A phenylalanine on a beta strand marks this site on the septation regulator SpoVG, amid a mix of charged, polar and hydrophobic neighbors. The binder is an 80-residue miniprotein. Every structure and binding outcome here comes from a predictive model, and none has been measured.

Target sequence: MTITDIKIRKLIDEGKVRAVVSVTFDDSLVCHDIRVIAGEQREFIATPSRRTSDGTFIDIVHPINSAFRTFLEESVLKAYHEELDRRSQQQAPGE

Starting binder: GNITININLNKNDPFLKIYMLAPKSVSEEEARKIAEKVAEKIQKKFKGYKLVLEGVVWEEEDEDTKIFFFYFRLERIDNQ

Here is the predicted structure of the unmutated complex.
Amino acid sequence: MTITDIKIRKLIDEGKVRAVVSVTFDDSLVCHDIRVIAGEQREFIATPSRRTSDGTFIDIVHPINSAFRTFLEESVLKAYHEELDRRSQQQAPGE
Amino acid sequence: GNITININLNKNDPFLKIYMLAPKSVSEEEARKIAEKVAEKIQKKFKGYKLVLEGVVWEEEDEDTKIFFFYFRLERIDNQ
């Protein structure tokens, strides 16, 4: 399974949630609402959850092995930082 | 406050998300301390792993309450 597109839907400047991201797998499946979170020690991702009728949350899309979790997280964080760099360059004055 | 544990542990992808409803008066720092205490209480259920607090996020639940999300990574404790 490969990642074929990553789209930064929102950049959020305040709070712990820093981005909302969509990831496309194999040009065939998109997962929306992956979030970049500013953690205690480092940035990480949270996969989408929904609230069940009994008030608990379940993950509706998530990695099921650590290798894929690492790959997904690193890929999303790379795209997030590239988007931050693009935004910074657009706001920086020229010489 | 009330703590509901949702454990979706796969042996190959140890990741834990915990939810807590609390009054709005509970600060993020207070919630973090609660998350650390919860981790200590449940640590025995995760033999071979150390619970590492990755982050605390919160949202308003209603006028008087927040919902806190505690994200833990399960770090394998394998001695070489």
């Amino acid at each position: 399974m490969t990642i074929t597109d990553i789209k930064i839907r929102k950049l959020i400047d305040e709070g712990k949630v820093r981005a909302v991201v969509s990831v496309t797998f194999d040009d065939s499946l998109v997962c929306h609402d992956i979030r970049v979170i500013a953690g205690e020690q480092r940035e990480f991702i949270a996969t989408p959850s929904r609230r069940t009728s009994d008030g608990t949350f379940i993950d509706i899309v998530h990695p099921i092995n650590s290798a894929f979790r690492t790959f997904l997280e690193e890929s999303v964080l790379k795209a997030y930082h590239e988007e931050l760099d693009r935004r910074s360059q657009q706001q920086a004055p020229g010489e | 406050g009330n703590i509901t544990i949702n454990i979706n542990l796969n042996k190959n992808d140890p990741f834990l998300k915990i939810y807590m409803l609390a009054p709005k008066s509970v600060s993020e720092e207070e919630a973090r301390k609660i998350a650390e205490k919860v981790a200590e209480k449940i640590q025995k259920k995760f033999k071979g792993y150390k619970l590492v607090l990755e982050g605390v996020v919160w949202e308003e639940e209603d006028e008087d309450t927040k919902i806190f999300f505690f994200y833990f990574r399960l770090e394998r404790i394998d001695n070489q």

Each candidate mutates the working design, the best binder so far, and is compared with it.

What does Asn12→Gly/Phe46→Leu do? Binder loop residue Asn12 grazes target Ile64, Asn65 and Ser66, while Phe46 has no lasting target contact.

Prediction: The candidate greatly outperforms the start in silico and becomes the working design. Gly12 forms a backbone hydrogen bond with target Asn65, and Leu46 stays off the interface. Glycine's flexibility may let the loop settle closer, though neither mutation is tested alone.

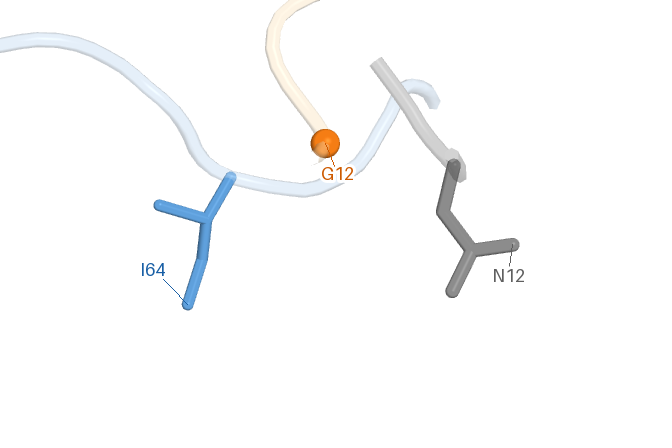
Asn12→Gly near target Ile64, with the old binder overlaid on the new pose (old side chain gray, new orange, target blue). Each close-up shows one of several predicted models, with close polar atoms joined by dashes; a bond that most other predictions lack is treated as absent in the text.

How does Asp13→Arg/Glu54→Tyr/Arg73→Tyr fare? Binder Asp13 lies near target Asp59, and Arg73 near target Arg42, both like-charge pairings. Strand residue Glu54 pairs its backbone with target Glu40, salt-bridges Arg42 and touches Phe44.

Prediction: The calculation strongly disfavors it. No reliable pose emerges, so the cause cannot be traced.

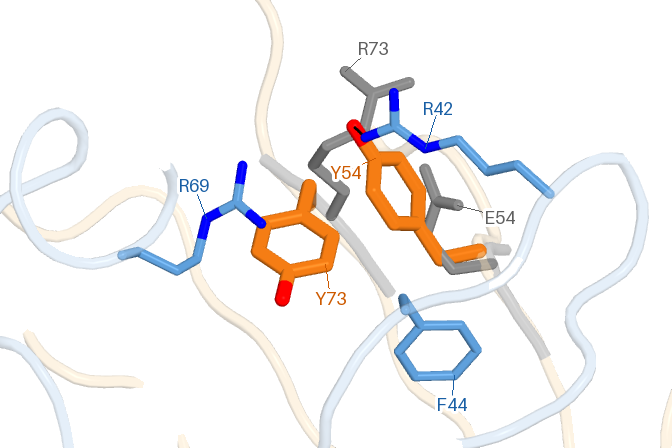
Glu54→Tyr/Arg73→Tyr with target Arg42, Phe44 and Arg69.

What about Phe69→His? This binder strand residue rests against target Phe57.

Prediction: The mutation is predicted to be helpful and is kept. His69 only brushes target Ser49 and Phe57, while binder Asp13 leaves target Asp59 for Pro63. A smaller, more polar ring may suit this partly polar surface.

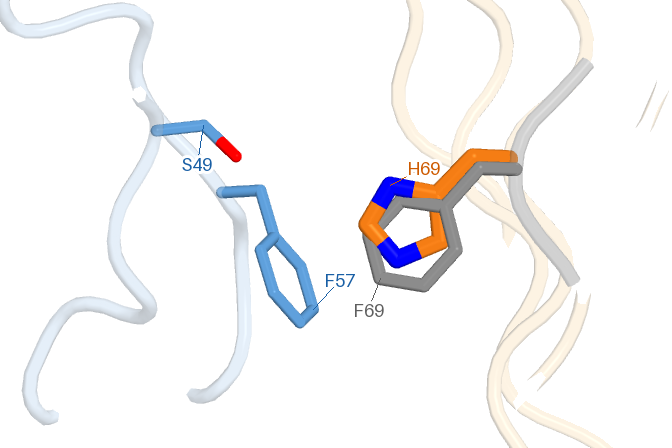
Phe69→His with target Ser49 and Phe57.

What follows from Phe15→Lys/Lys17→Glu/Arg73→Glu? Binder Phe15 contacts target Phe44 and Arg69. Lys17 salt-bridges target Asp59 near Arg69, and Arg73 salt-bridges target Glu73 near Arg42.

Prediction: This is a much poorer predicted binder. The binder's new Glu73 pairs with target Arg69, but Lys15 loses contact and Glu17 faces target Asp59. Repulsion and lost packing probably both contribute.

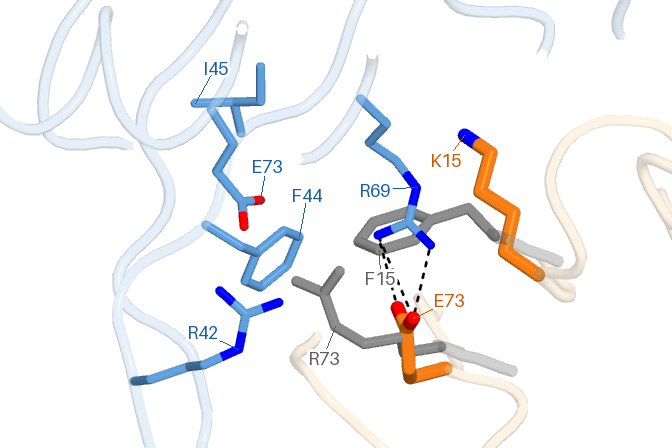
Arg73→Glu/Phe15→Lys with target Arg42, Phe44, Arg69 and Glu73.

Does Asp13→Glu matter? In the binder's loop, Asp13 touches target Pro63 and salt-bridges Arg69.

Prediction: It underperforms in silico. Glu13 keeps the salt bridge but leaves Pro63 and approaches target Asp59, suggesting that the longer side chain fits less well.

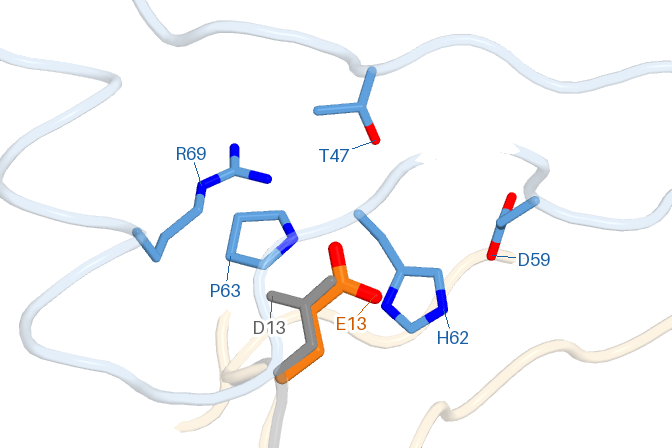
Asp13→Glu with target Asp59, Pro63 and Arg69.

How does the model treat Lys17→Arg/Arg76→Lys? Binder Lys17 salt-bridges target Asp59 but also lies near the positive Arg69. Arg76 is off the interface.

Prediction: The candidate is more likely to bind, by the model, and is carried forward. Arg17 trades those contacts for hydrogen bonds to target Ser49 and the Thr47 backbone, while Lys76 makes no steady contact. Arginine's broad polar tip may suit this spot, but its share of the gain is unknown.

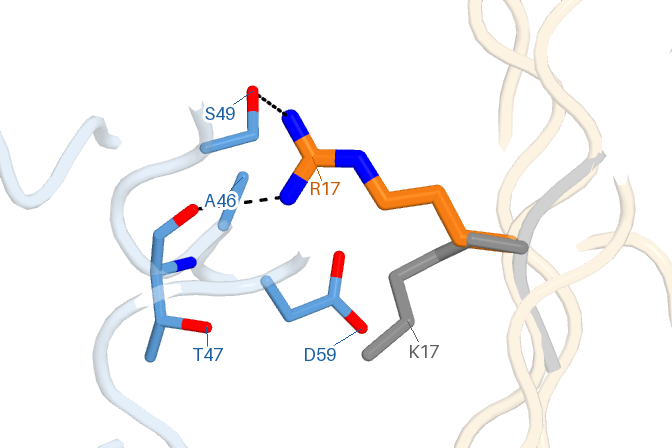
Lys17→Arg with target Thr47, Ser49 and Asp59.

What happens with Gly12→Ala/Pro14→Arg/Glu54→Phe? Binder Gly12 bonds to the target Asn65 backbone, and Pro14 rests on target Ser66 and Arg69. Glu54 engages target Glu40, Arg42 and Phe44.

Prediction: The combination is predicted to be harmful. Ala12 bonds to Ser66 instead, Arg14 loses Arg69, and Phe54 keeps the backbone pairing without the salt bridge. A shifted loop and the missing charge could each be responsible.

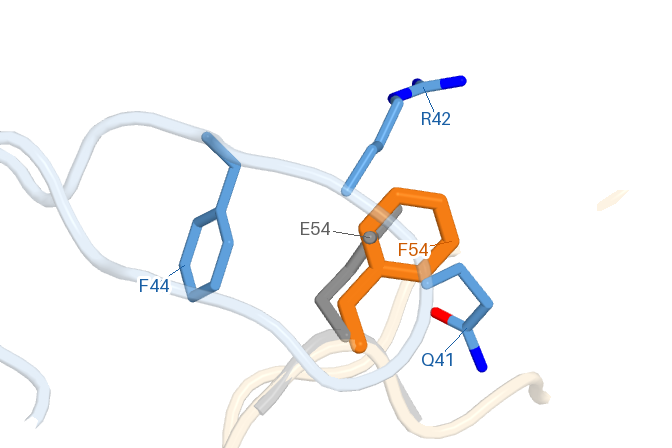
Glu54→Phe with target Gln41, Arg42 and Phe44.

Where does Asn8→His/Leu53→Ile lead? On the binder's first strand, Asn8 hydrogen-bonds to target Asp59 and the Phe57 backbone. Leu53 lies against target Glu40.

Prediction: It is far less likely to bind, by the model. His8 keeps the backbone bond and touches target Phe57 and Ile58, but loses Asp59. Since Ile53 still meets Glu40, losing the small amide is the likelier cause.

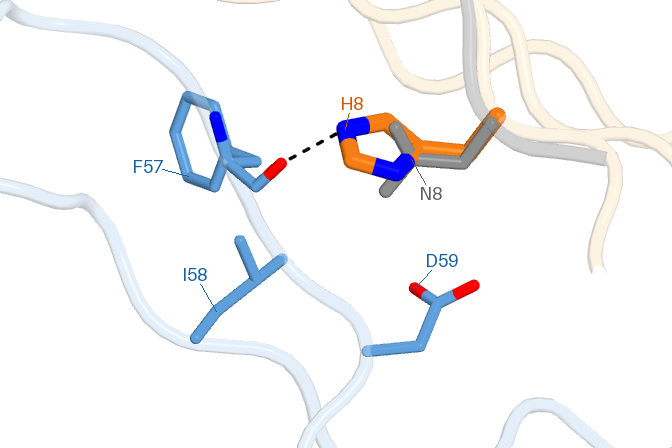
Asn8→His with target Phe57, Ile58 and Asp59.

What is the effect of Asp13→Trp/Val56→Trp? Binder Asp13 meets target Pro63 and Arg69, and the backbone of strand residue Val56 hydrogen-bonds to target Lys16.

Prediction: The candidate underperforms badly in silico. Trp13 spreads over target Thr47, His62, Pro63 and Arg69 without a salt bridge, and Trp56 touches Glu40 instead of Lys16. Binder Asn10 also loses target Asp59 and His62, so the bulk may displace useful polar contacts.

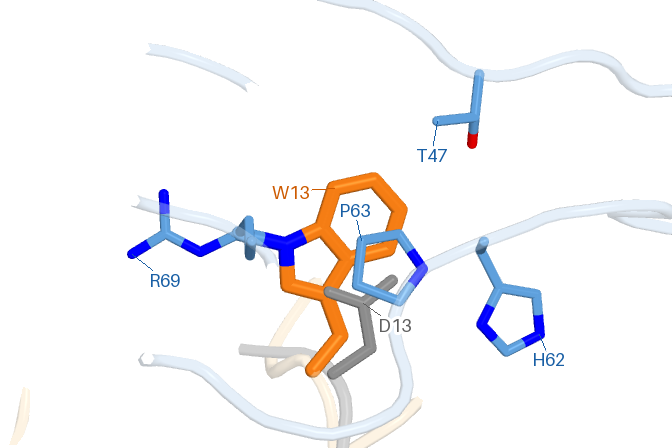
Asp13→Trp with target Thr47, His62, Pro63 and Arg69.

How about Pro14→Thr/Val56→Glu? Binder Pro14 leans on target Ser66 and Arg69, while Val56 bonds to target Lys16 through its backbone.

Prediction: The calculation disfavors this pair by a wide margin. Thr14 retains only Ser66, Glu56 merely skims Lys16, and binder Asn8 loses target Asp59. Proline may hold the loop in shape, and valine generally supports a strand.

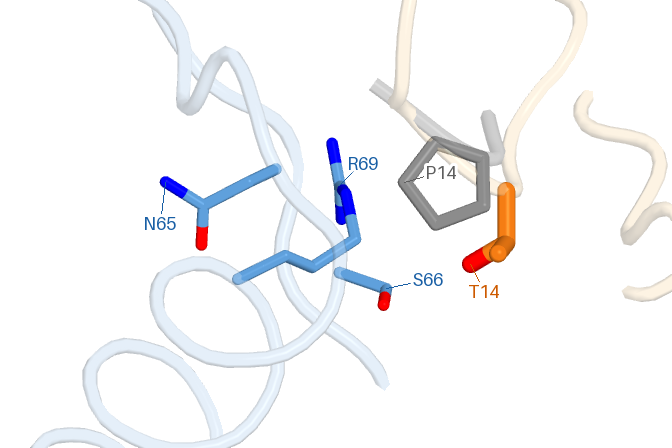
Pro14→Thr with target Asn65, Ser66 and Arg69.

What does Asp13→Glu do with Arg17 now in the binder? Asp13 still touches target Pro63 and salt-bridges Arg69.

Prediction: The mutation is predicted to be very harmful. Glu13 preserves both partners, so the contacts do not explain the drop.

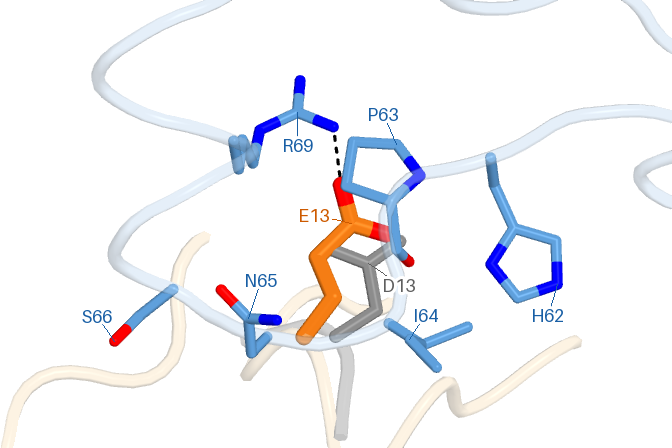
Asp13→Glu with target His62, Pro63 and Arg69.

What comes of Asn6→Gln/Phe15→Val/Leu53→Phe? Binder Asn6 touches target Thr56 and bonds to the Phe57 backbone. Phe15 contacts target Phe44 and Arg69, and Leu53 contacts target Glu40.

Prediction: This is a better predicted binder and becomes the working design. Gln6 adds packing against Phe57, Val15 keeps only Arg69, and Phe53 stays on Glu40. Glutamine's reach may help, but the three effects cannot be separated.

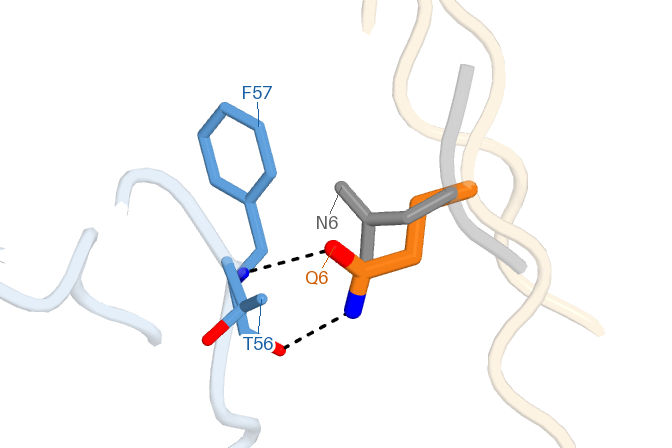
Asn6→Gln with target Thr56 and Phe57.

How does Asp13→Glu/Leu51→Ile compare? Binder Asp13 retains target Pro63 and Arg69, while strand residue Leu51 has no stable target partner.

Prediction: The calculation disfavors it. Ile51 remains off the interface, and Glu13 abandons both partners for target His62, near Asp59. The extra length again seems a poor fit.

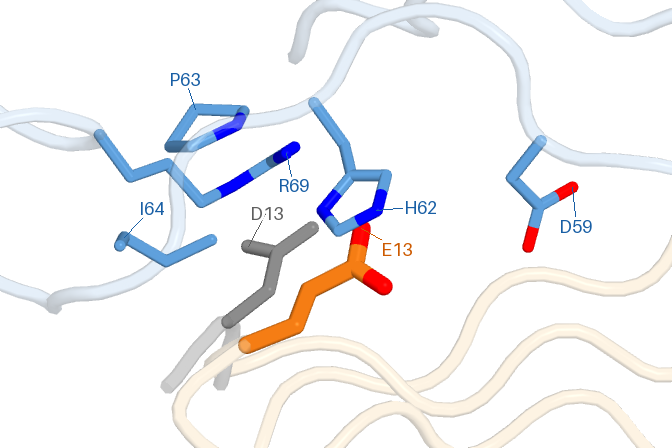
Asp13→Glu with target Asp59, His62, Pro63 and Arg69.

Does Lys11→Asp/Arg17→Ser change anything? Binder loop residue Lys11 grazes target Ile64, and Arg17 hydrogen-bonds to target Thr47 and Ser49.

Prediction: The pair is predicted to be harmless, but brings no gain and is not kept. Asp11 still grazes Ile64, and Ser17 has no steady partner. Arginine's bonds therefore look dispensable here, unless Asp11 compensates.

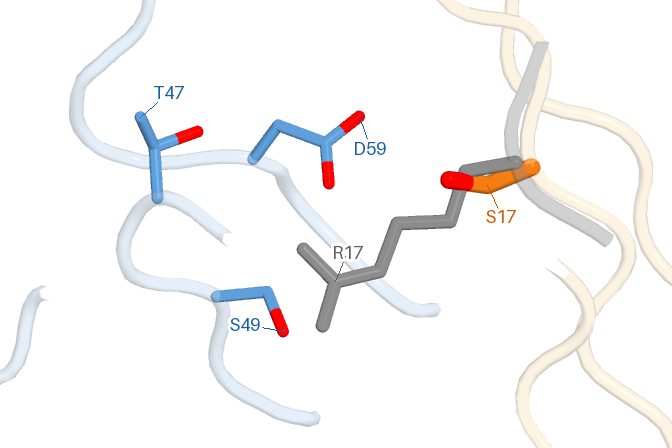
Arg17→Ser with target Thr47, Ser49 and Asp59.

What about Asp13→Glu/Tyr19→Val? Binder Asp13 meets target Pro63 and Arg69. Strand residue Tyr19 hydrogen-bonds to target Ser49 and Asp59 and lies against Phe57.

Prediction: The candidate is less likely to bind, by the model. Glu13 keeps its salt bridge but nears Asp59, and Val19, lacking a hydroxyl, keeps only Phe57. Because Glu13 is disfavored alone, valine's cost is uncertain.

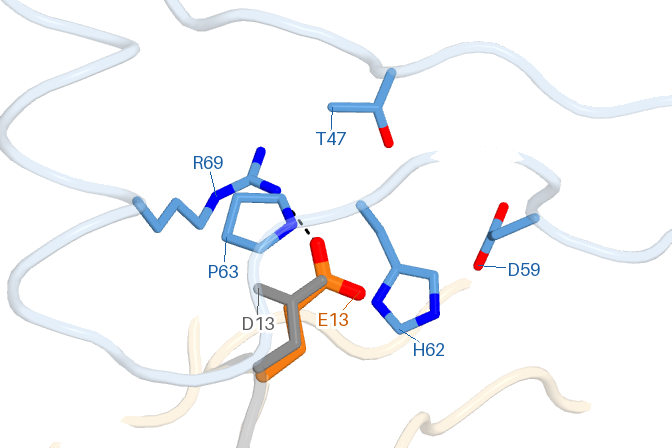
Asp13→Glu with target Asp59, His62 and Arg69.

What does Asn10→His/Glu54→Asp bring? Binder loop residue Asn10 bonds to target Asp59 and touches His62. Glu54 engages target Glu40, Arg42 and Phe44.

Prediction: It performs about equally in silico, and the working design stands. His10 and Asp54 keep all those partners, probably because they preserve hydrogen bonding and negative charge, respectively.

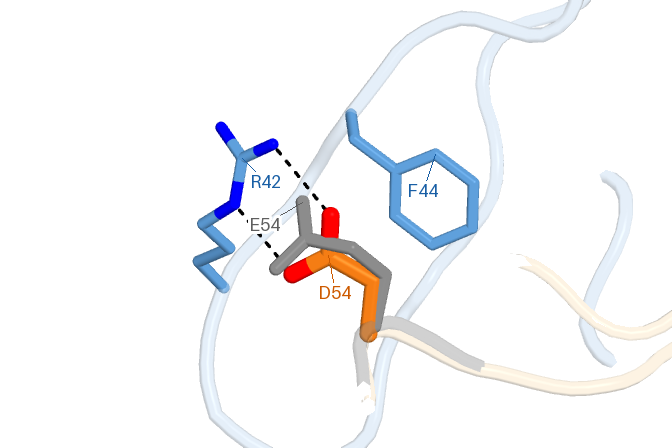
Glu54→Asp with target Arg42 and Phe44.

How does Leu21→Ile fare? This binder strand residue rests against target Arg51.

Prediction: The calculation is essentially indifferent, so leucine stays. Ile21 touches target Phe57 instead, apparently an even exchange of packing partners.

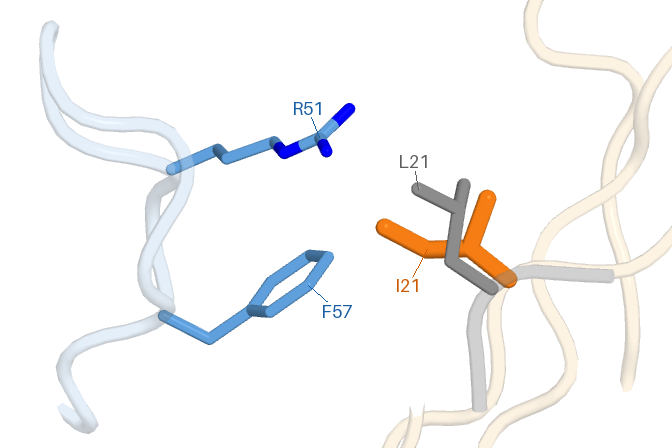
Leu21→Ile with target Arg51 and Phe57.

What results from Asp13→Ser/Tyr71→Leu? Binder Asp13 contacts target Pro63 and Arg69, and strand residue Tyr71 covers target Phe44 and Ala46.

Prediction: This is a far poorer predicted binder. Ser13 loses the salt bridge and only skims target His62, Pro63 and Ile64, while Leu71 loses Ala46. Missing charge and reduced coverage could both matter.

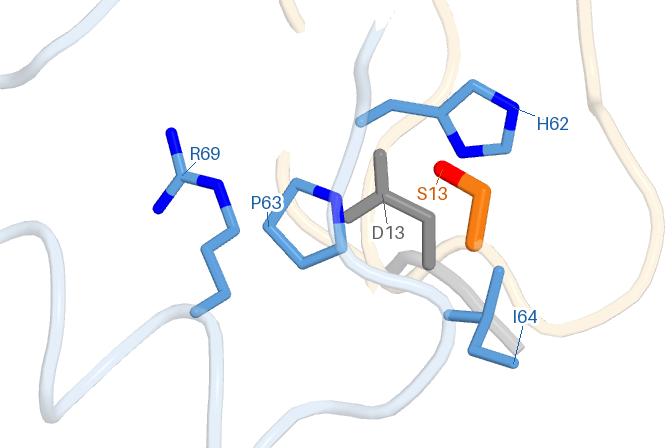
Asp13→Ser with target His62, Pro63, Ile64 and Arg69.

The best design overall carries Asn6→Gln/Asn12→Gly/Phe15→Val/Lys17→Arg/Phe46→Leu/Leu53→Phe/Phe69→His/Arg76→Lys. It greatly outperforms the start in silico, with a confidently predicted interface.

Final binder: GNITIQINLNKGDPVLRIYMLAPKSVSEEEARKIAEKVAEKIQKKLKGYKLVFEGVVWEEEDEDTKIFHFYFRLEKIDNQ

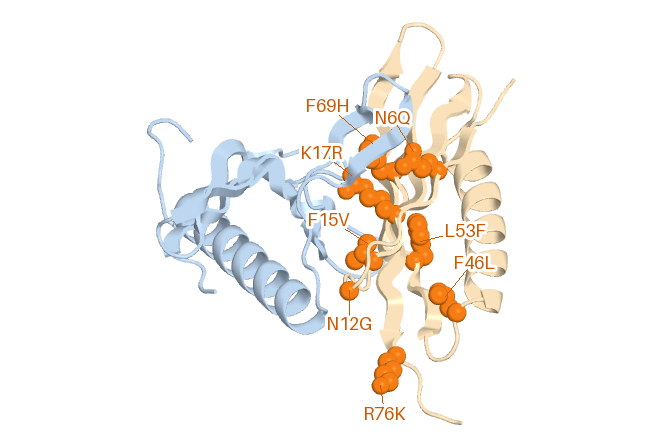
The final complex, with the target pale blue, the binder pale orange and side chains that differ from the start as orange spheres.

The predictions favor a compact binder loop against target residues 62 to 69: Gly12 for backbone bonding, Pro14 for shape, and above all Asp13 facing target Arg69. Every candidate replacing that aspartate falls behind, even with glutamate alone.

Around target Phe57 and Asp59, they favor hydrogen-bonding side chains at binder positions 6, 8, 10 and 19 (Gln, Asn, Asn or His, and Tyr), with histidine over phenylalanine at 69. Across the site, they favor an acid at binder 54 for target Arg42, Val56 with its backbone bond to target Lys16, and Tyr71 over target Phe44 and Ala46. Most of these preferences rest on combined mutations and remain tentative.

Binder positions 11 and 21 appear tolerant, and 17 accepts arginine or serine. The calculations argue against placing acids near target Asp59, adding tryptophan bulk at binder 13 and 56, or giving up salt bridges for aromatic packing.